Substitutions in a nanobody against a Bacillaceae minor capsid protein

The starting design is a nanobody that sits with its CDR3 loop against a largely hydrophobic patch on the target, a minor capsid protein from Bacillaceae. Every structure and effect described here is computed rather than measured.

Target sequence: MVKPIPKNLLIHTVTHEPYEEGGGWDEPESSEPVTIERVLVQPASALRRNSNADRIEAENVLFVDRANSSAFPDIKAKDTVKFDGKSHEVHKVNKQYAFGPKPHHIEVELV

Starting design: EVQLVESGGGLVQAGGSLRLSCVASGITIEDKILAWYRQPPGNERDWVATIIDDLNLYADSVKGRFTVSRDNAKNTLYLQMNSLEPEDTATYYCWDFFEDIWGQGTLVTVSS

Predicted complex (target, then binder):
Amino acid sequence: MVKPIPKNLLIHTVTHEPYEEGGGWDEPESSEPVTIERVLVQPASALRRNSNADRIEAENVLFVDRANSSAFPDIKAKDTVKFDGKSHEVHKVNKQYAFGPKPHHIEVELV
Amino acid sequence: EVQLVESGGGLVQAGGSLRLSCVASGITIEDKILAWYRQPPGNERDWVATIIDDLNLYADSVKGRFTVSRDNAKNTLYLQMNSLEPEDTATYYCWDFFEDIWGQGTLVTVSS
Repeated sequence: MVKPIPKNLLIHTVTHEPYEEGGGWDEPESSEPVTIERVLVQPASALRRNSNADRIEAENVLFVDRANSSAFPDIKAKDTVKFDGKSHEVHKVNKQYAFGPKPHHIEVELV
Repeated sequence: EVQLVESGGGLVQAGGSLRLSCVASGITIEDKILAWYRQPPGNERDWVATIIDDLNLYADSVKGRFTVSRDNAKNTLYLQMNSLEPEDTATYYCWDFFEDIWGQGTLVTVSS
């Protein structure tokens, strides 16, 4: 997909909470929760093709668009995404590129 | 191979109705995000309608006149167009979000 995900599809809002591996005497990581407006959350079944080779081991997939979503944080595995009052763990992040070195959008597998 | 094939276009008088079809092959449409776009002569493609989950979304210019639907048994997306106006004249395309695939288009001409 070369063009941004159309805004009319980006009907959801989530909160991204970075995973913190531990505490200590050191300064905590400066990762704050981020509310991301204009995203899309879909059931994983909607992304499966007619082939068994395309398997997704998640309940939902979150789409975040670099151009049209309100934020484009560096979401990583083990982070938490809150959606519709429920917390989901990020299982895998698939970065989708067009022509540049930065992702066009990301597809975030949530469990 | 995933393909989308639109049909049902033609010449219709203002105030008339027309139903467009978009037949999919290579995918099942049941859970898919699908949309109708149109390209008026000499203009860019404009969004018309989207079917996503159990929601139907419409551009303001067609809301109340157009209805998007799908028939999973026929693997077909429909666009029912009522109260057609000359400004609805365009080539109509269906689009699949996940595959980023367009059909070839079907021409709708609305005469005054």

Numbering runs sequentially along each chain, not by an antibody scheme. In the binder's CDR3, W95 rests on target M1, P6 and L9, F97 on target M1, I5, L9, L40 and F63, and F98 on target A46, L47 and F63. Binder E99 forms a salt bridge with target R49, and binder D100 lies against target M1. CDR1, CDR2 and the framework add further contacts. Each design is built on and compared with the best so far, called the reference.

The first design carries T28I and W95F, and is predicted to be a weaker binder than the starting design. Binder T28 only grazes target N50, whereas W95 lies against target M1, P6 and L9. The smaller phenylalanine may cover that surface less well, but the variant has no reliable pose and the two effects cannot be separated.

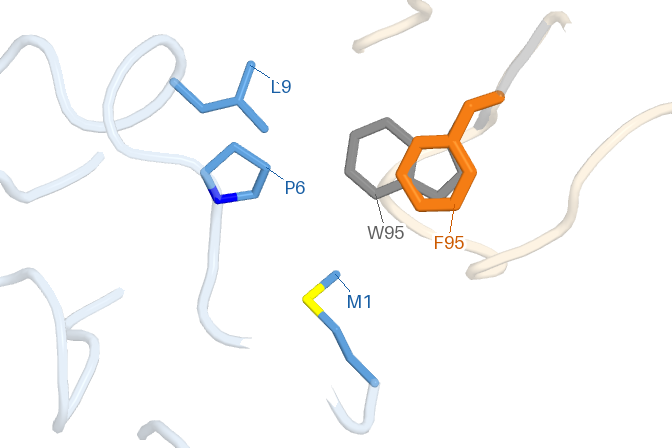
W95F is laid onto the earlier pose, with the old side chain gray, the new one orange, and target M1, P6 and L9 blue. Each close-up shows one of several predicted models, with close polar atoms joined by dashes; the text counts only contacts that most of the models share.

Think of E99D as a predicted downgrade to binding. Binder E99 pairs with target R49, and with aspartate the complex becomes uncertain. The charge is unchanged, so the trouble may lie in holding a carboxylate closer to the backbone, where it could be poorly placed.

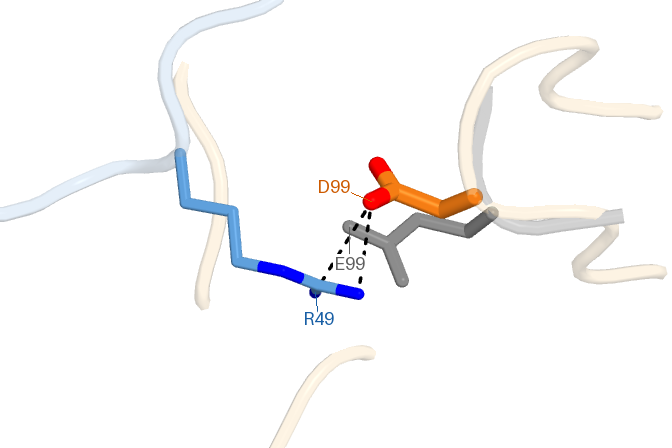
E99D is shown beside target R49.

Once F97Y and E99D are made together, the binder is expected to grip more loosely than the reference. Tyrosine brings a hydroxyl to a ring surrounded by nonpolar target residues such as I5 and L9. No dependable pose emerges, and since E99D is unfavorable alone, the tyrosine's share is unknown.

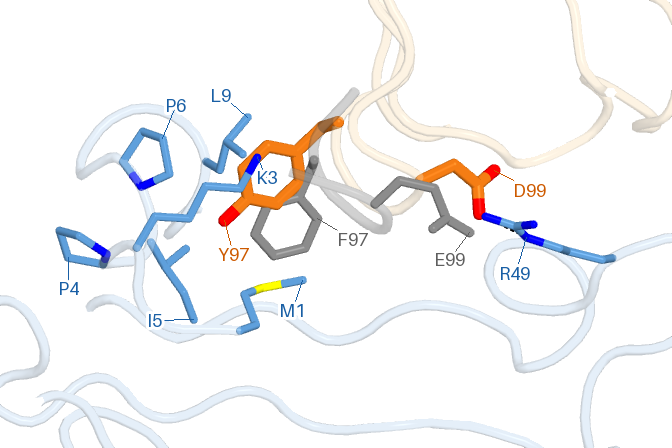
F97Y and E99D are shown with target residues including M1, I5, L9 and R49.

The design with I27A and L57F is a weaker binder in the prediction. Binder I27 only brushes target N50, as binder L57 does target N8 and I11. Such light contacts do not explain the loss, and the variant cannot be placed with confidence.

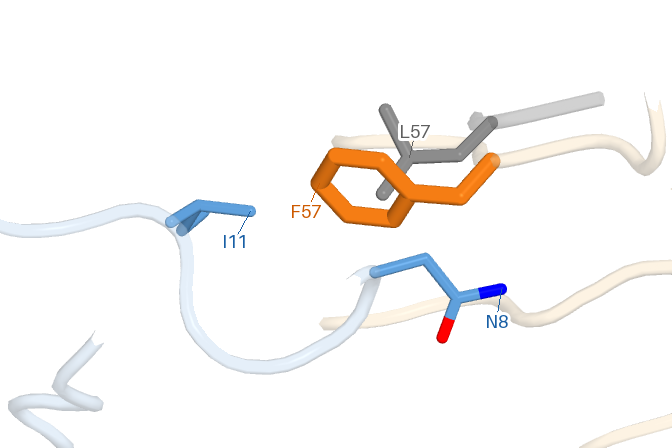
L57F is shown near target N8 and I11.

Think of D31G with K32R as a computed upgrade, and this design becomes the reference. Both original residues lean on target A46. Afterward, binder G31 just skims target Q42 and A46, while R32 hydrogen-bonds to the backbone of target R48. Arginine's long reach and hydrogen-bond donors plausibly help, though removing the aspartate could also matter. Elsewhere, binder L57 settles against target N8, binder T50 loses its hydrogen bond to N8 and its contact with target L9, and binder F98 leaves target A46.

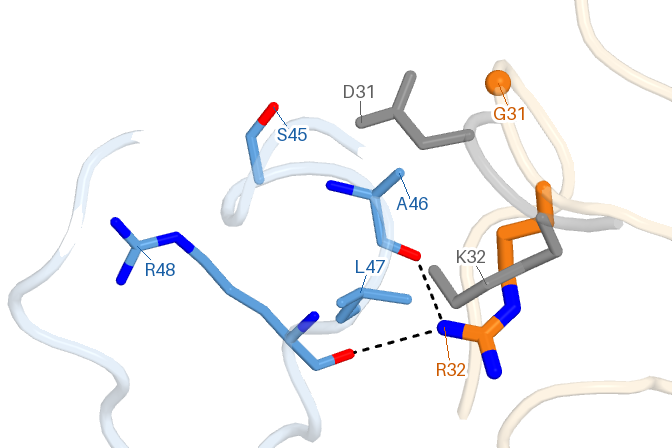
K32R and D31G are shown with target S45, A46, L47 and R48.

Once L57F is made alone, the predicted grip is far looser than that of the new reference. Binder L57 now rests on target N8, and phenylalanine leaves no trustworthy pose. A broad, rigid ring may not fit where leucine does.

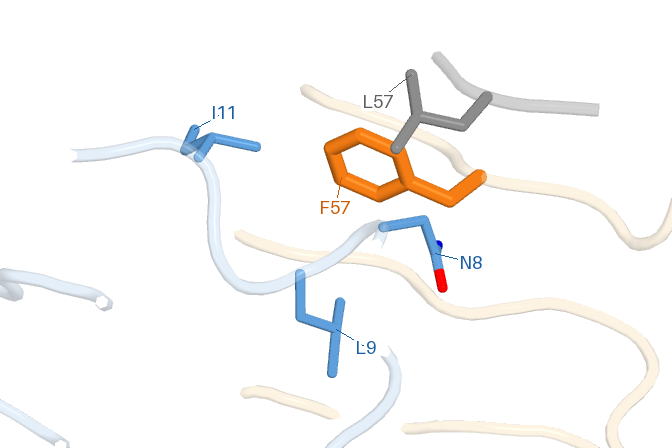
L57F is shown with target N8, L9 and I11.

With F97V and F98L, the design is modelled as a much weaker binder. Binder F97 spans the target's hydrophobic patch, and F98 lies against target L47 and F63. The replacements are also nonpolar, yet the placement becomes uncertain, suggesting that size or ring shape matters at one or both positions.

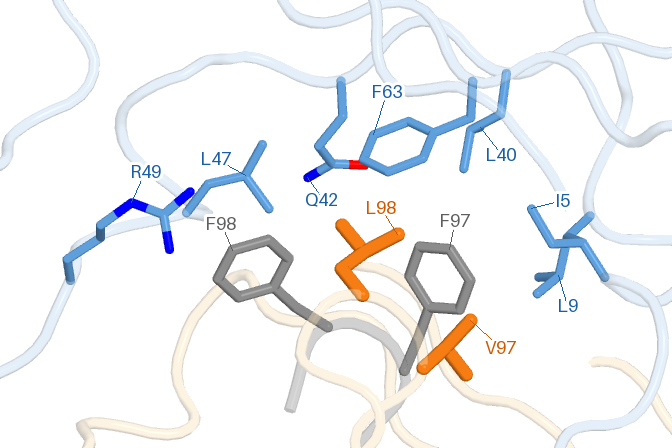
F97V and F98L are shown with target residues including L9, L40, L47 and F63.

R32M with I33N amounts to a large predicted downgrade. Methionine cannot donate the hydrogen bond that binder R32 gives to the backbone of target R48, and asparagine puts a polar amide where binder I33 meets target L9, L40 and Q42. Either change could explain why no convincing complex forms.

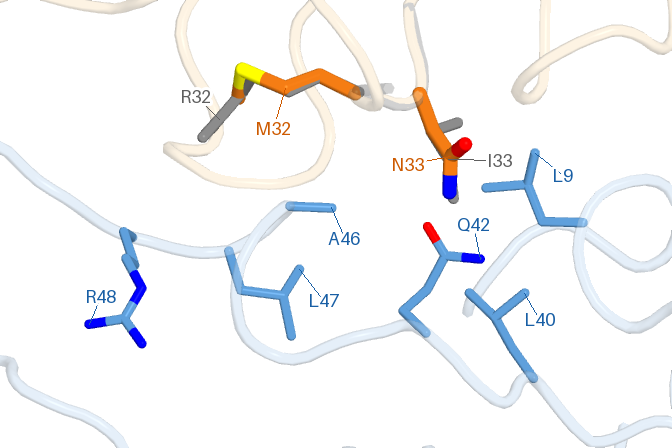
R32M and I33N are laid onto the earlier pose, near target L9, L40, Q42 and R48.

Once F97I and F98W are made, the binder is expected to hold on far more loosely. Isoleucine removes the ring lying against target L9 and L40, while tryptophan adds bulk beside target L47 and F63. One site may be underfilled or the other crowded, but there is no reliable pose to tell.

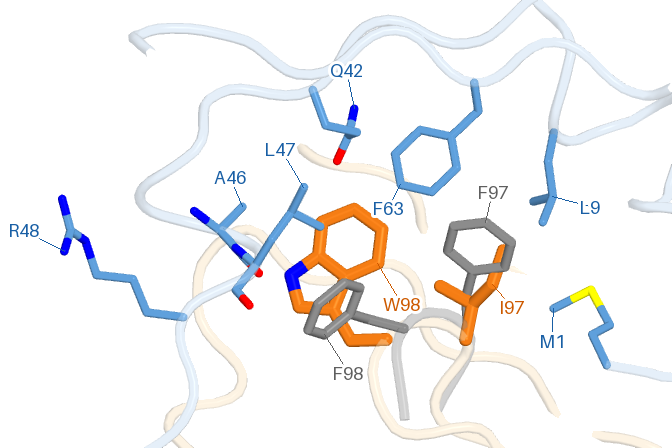
F97I and F98W are laid onto the earlier pose, near target M1, L9, L47 and F63.

The design carrying L55N and F97R is predicted to be a far weaker binder. Binder L55 has only a glancing contact with target I11, whereas F97 sits among nonpolar target side chains. Burying arginine's charge there is the likelier cost, although the substitutions come together and the new arrangement is unresolved.

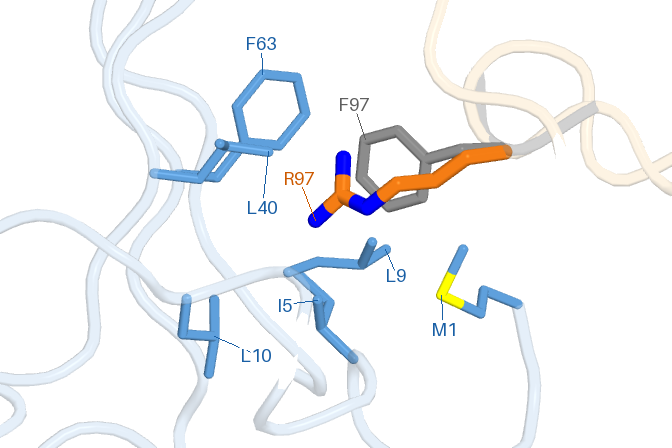
F97R is laid onto the earlier pose, among target M1, I5, L9, L10, L40 and F63.

Think of G26L with F97D as a steep downgrade in computed binding. Binder G26 hydrogen-bonds to target N50 through its backbone, which leucine could in principle also do. Aspartate replaces the F97 ring with a short, charged group poorly suited to target L9, L40 and F63. It is the more probable cause, though no firm pose is available to check.

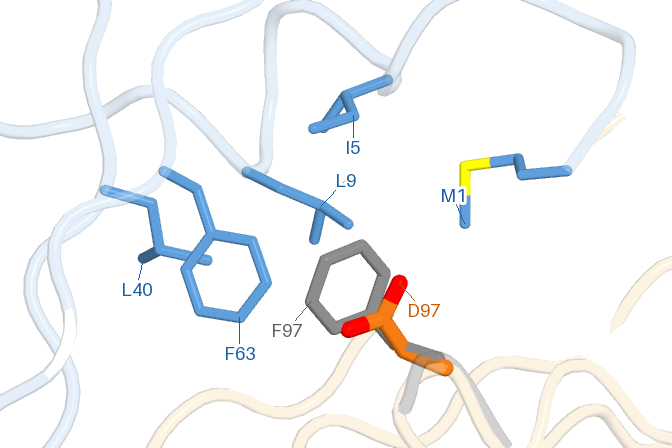
F97D is laid onto the earlier pose, among target M1, I5, L9, L40 and F63.

Once F98Y is made, the binder is predicted to grip far more tightly, and this design becomes the reference, retaining D31G and K32R. Binder Y98 rests on target L47 and F63 just as phenylalanine does, while binder V2 and I27 gain contact with target R49. The ring appears to preserve the packing, and the hydroxyl may suit a more polar edge of the patch. No hydrogen bond from it is identified, so the contacts only partly explain so large a gain.

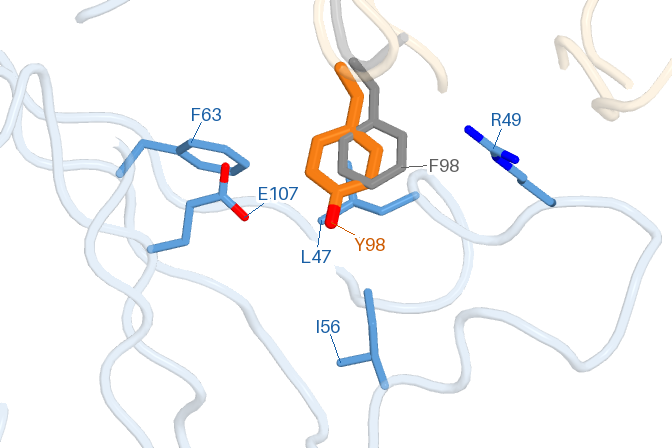
F98Y is shown with target L47, R49, I56, F63 and E107.

On this reference, F97Y with E99D gives a much weaker predicted binder. The pair again alters both the ring on the target's hydrophobic patch and the partner of target R49, and again the pose is uncertain. Having Y98 in the binder does not rescue it.

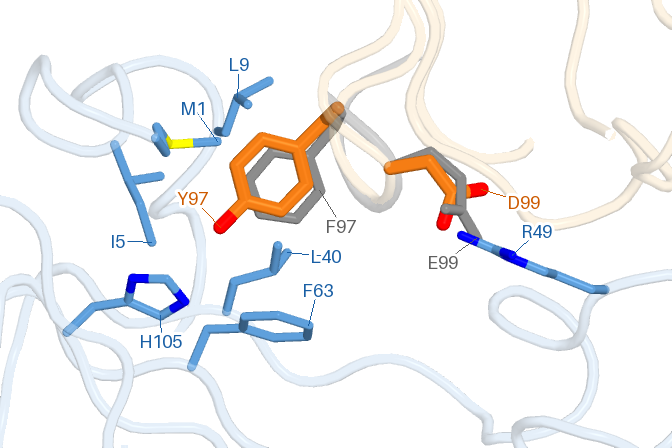
F97Y and E99D are laid onto the earlier pose, near target L9, L40, R49 and F63.

Think of F97P as a large predicted downgrade. Proline cannot match the reach of binder F97 across target M1, I5, L9, L40 and F63, and it also restricts the backbone. This single substitution shows that the position is sensitive, though either lost packing or a distorted loop could explain the lack of a settled pose.

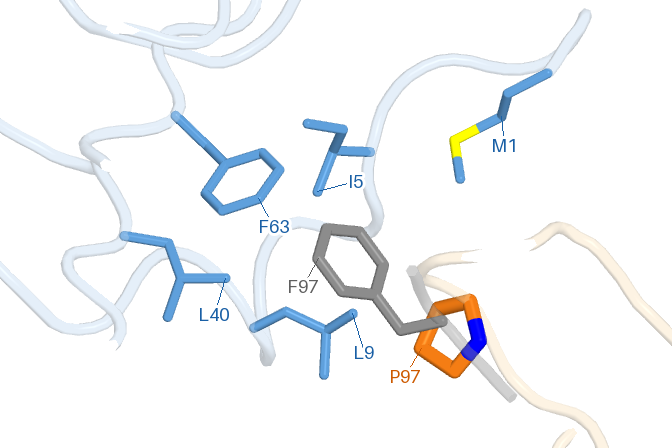
F97P is laid onto the earlier pose, among target M1, I5, L9, L40 and F63.

Once Y98E is made, the modelled grip is far looser. Glutamate puts a flexible, charged chain where the binder's ring covers target L47 and F63, and the complex is no longer well defined. Together with F98Y, this suggests that polarity helps here when it comes attached to an aromatic ring.

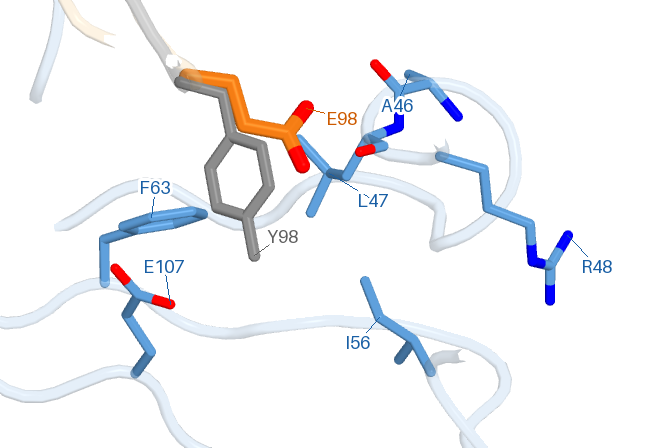
Y98E is laid onto the earlier pose, near target L47, I56, F63 and E107.

The design with G26L and D53E is predicted to be a stronger binder and becomes the reference. Binder L26 keeps the backbone-to-backbone hydrogen bond with target N50, and binder E53 keeps the hydrogen bond to target Q42. The longer glutamate may reach its partner more comfortably, but the unchanged contacts assign credit to neither substitution. Tolerance of L26 here also points to F97D as the problem in their earlier pairing.

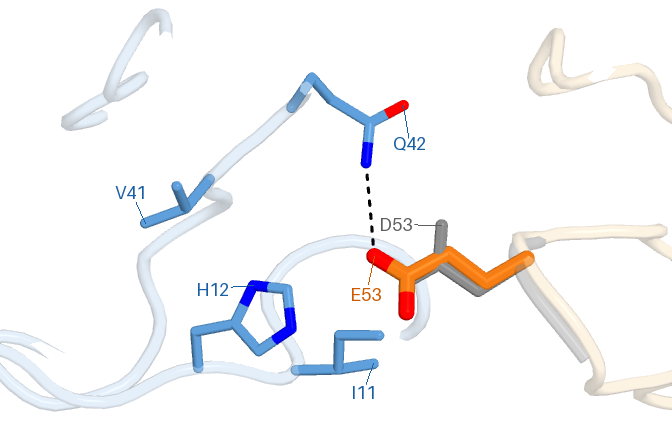
D53E is shown with target I11, H12, V41 and Q42.

Think of L34V with E99L as neutral for predicted binding, so neither is carried forward. Binder position 34 makes no consistent target contact either way. Binder L99 gives up the salt bridge and only grazes target R49, while binder V2 loses its packing on R49 and binder W95 its packing on target P6. The salt bridge thus seems dispensable in this background, unless L34V compensates, and the E99D penalty may be particular to aspartate.

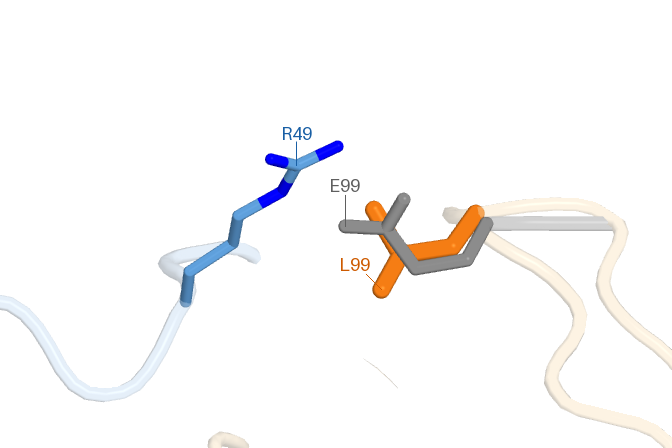
E99L is shown beside target R49.

Once D100L is made, the binder is expected to grip far more loosely than the reference. Binder D100 both touches target M1 and hydrogen-bonds to its backbone. Leucine's side chain cannot make that bond, which may be why the variant finds no reliable placement.

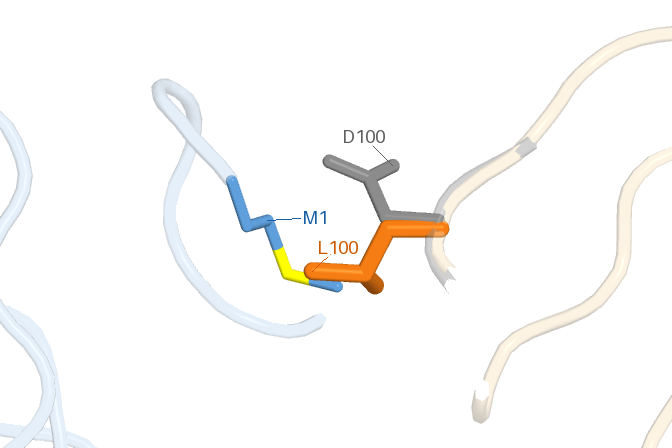
D100L is laid onto the earlier pose, beside target M1.

The best design overall carries G26L, D31G, K32R, D53E and F98Y. It is predicted to bind far better than the starting design, with a confidently modelled interface.

Final design: EVQLVESGGGLVQAGGSLRLSCVASLITIEGRILAWYRQPPGNERDWVATIIEDLNLYADSVKGRFTVSRDNAKNTLYLQMNSLEPEDTATYYCWDFYEDIWGQGTLVTVSS

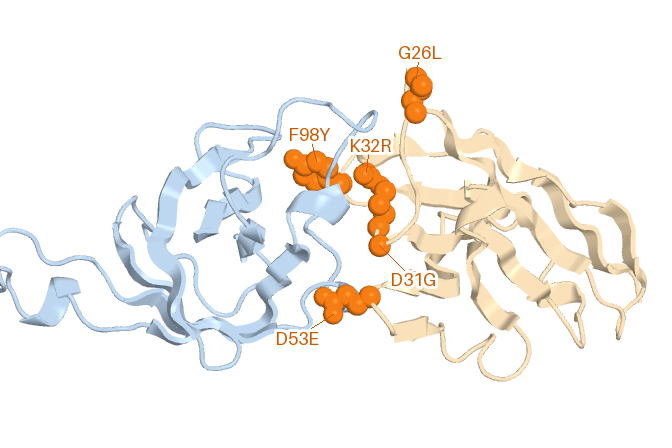
The whole final complex is shown with the target pale blue, the binder pale orange, and side chains that differ from the start as orange spheres.

The predictions favor an aromatic CDR3 over this target's hydrophobic patch: binder W95 on target M1, P6 and L9, binder F97 on target M1, I5, L9, L40 and F63, and binder Y98 on target L47 and F63. Tyrosine at 98 is the one gain traced to a single substitution. Every design that replaces W95 or F97 fares worse, though nearly all carry a second change.

Around that core, the predictions favor hydrogen bonds to the target's backbone, from binder R32 to R48, D100 to M1 and the backbone of L26 to N50, along with one from binder E53 to target Q42. The evidence for L26, G31, R32 and E53 comes only from paired substitutions. Aliphatic side chains complete the surface, with binder I33 on target L9 and L40 and binder L57 on target N8. Binder position 99 appears to accept glutamate or leucine beside target R49. The binder changes to avoid, on these predictions, are a charged or smaller residue at 97, glutamate at 98, aspartate at 99, leucine at 100 and phenylalanine at 57.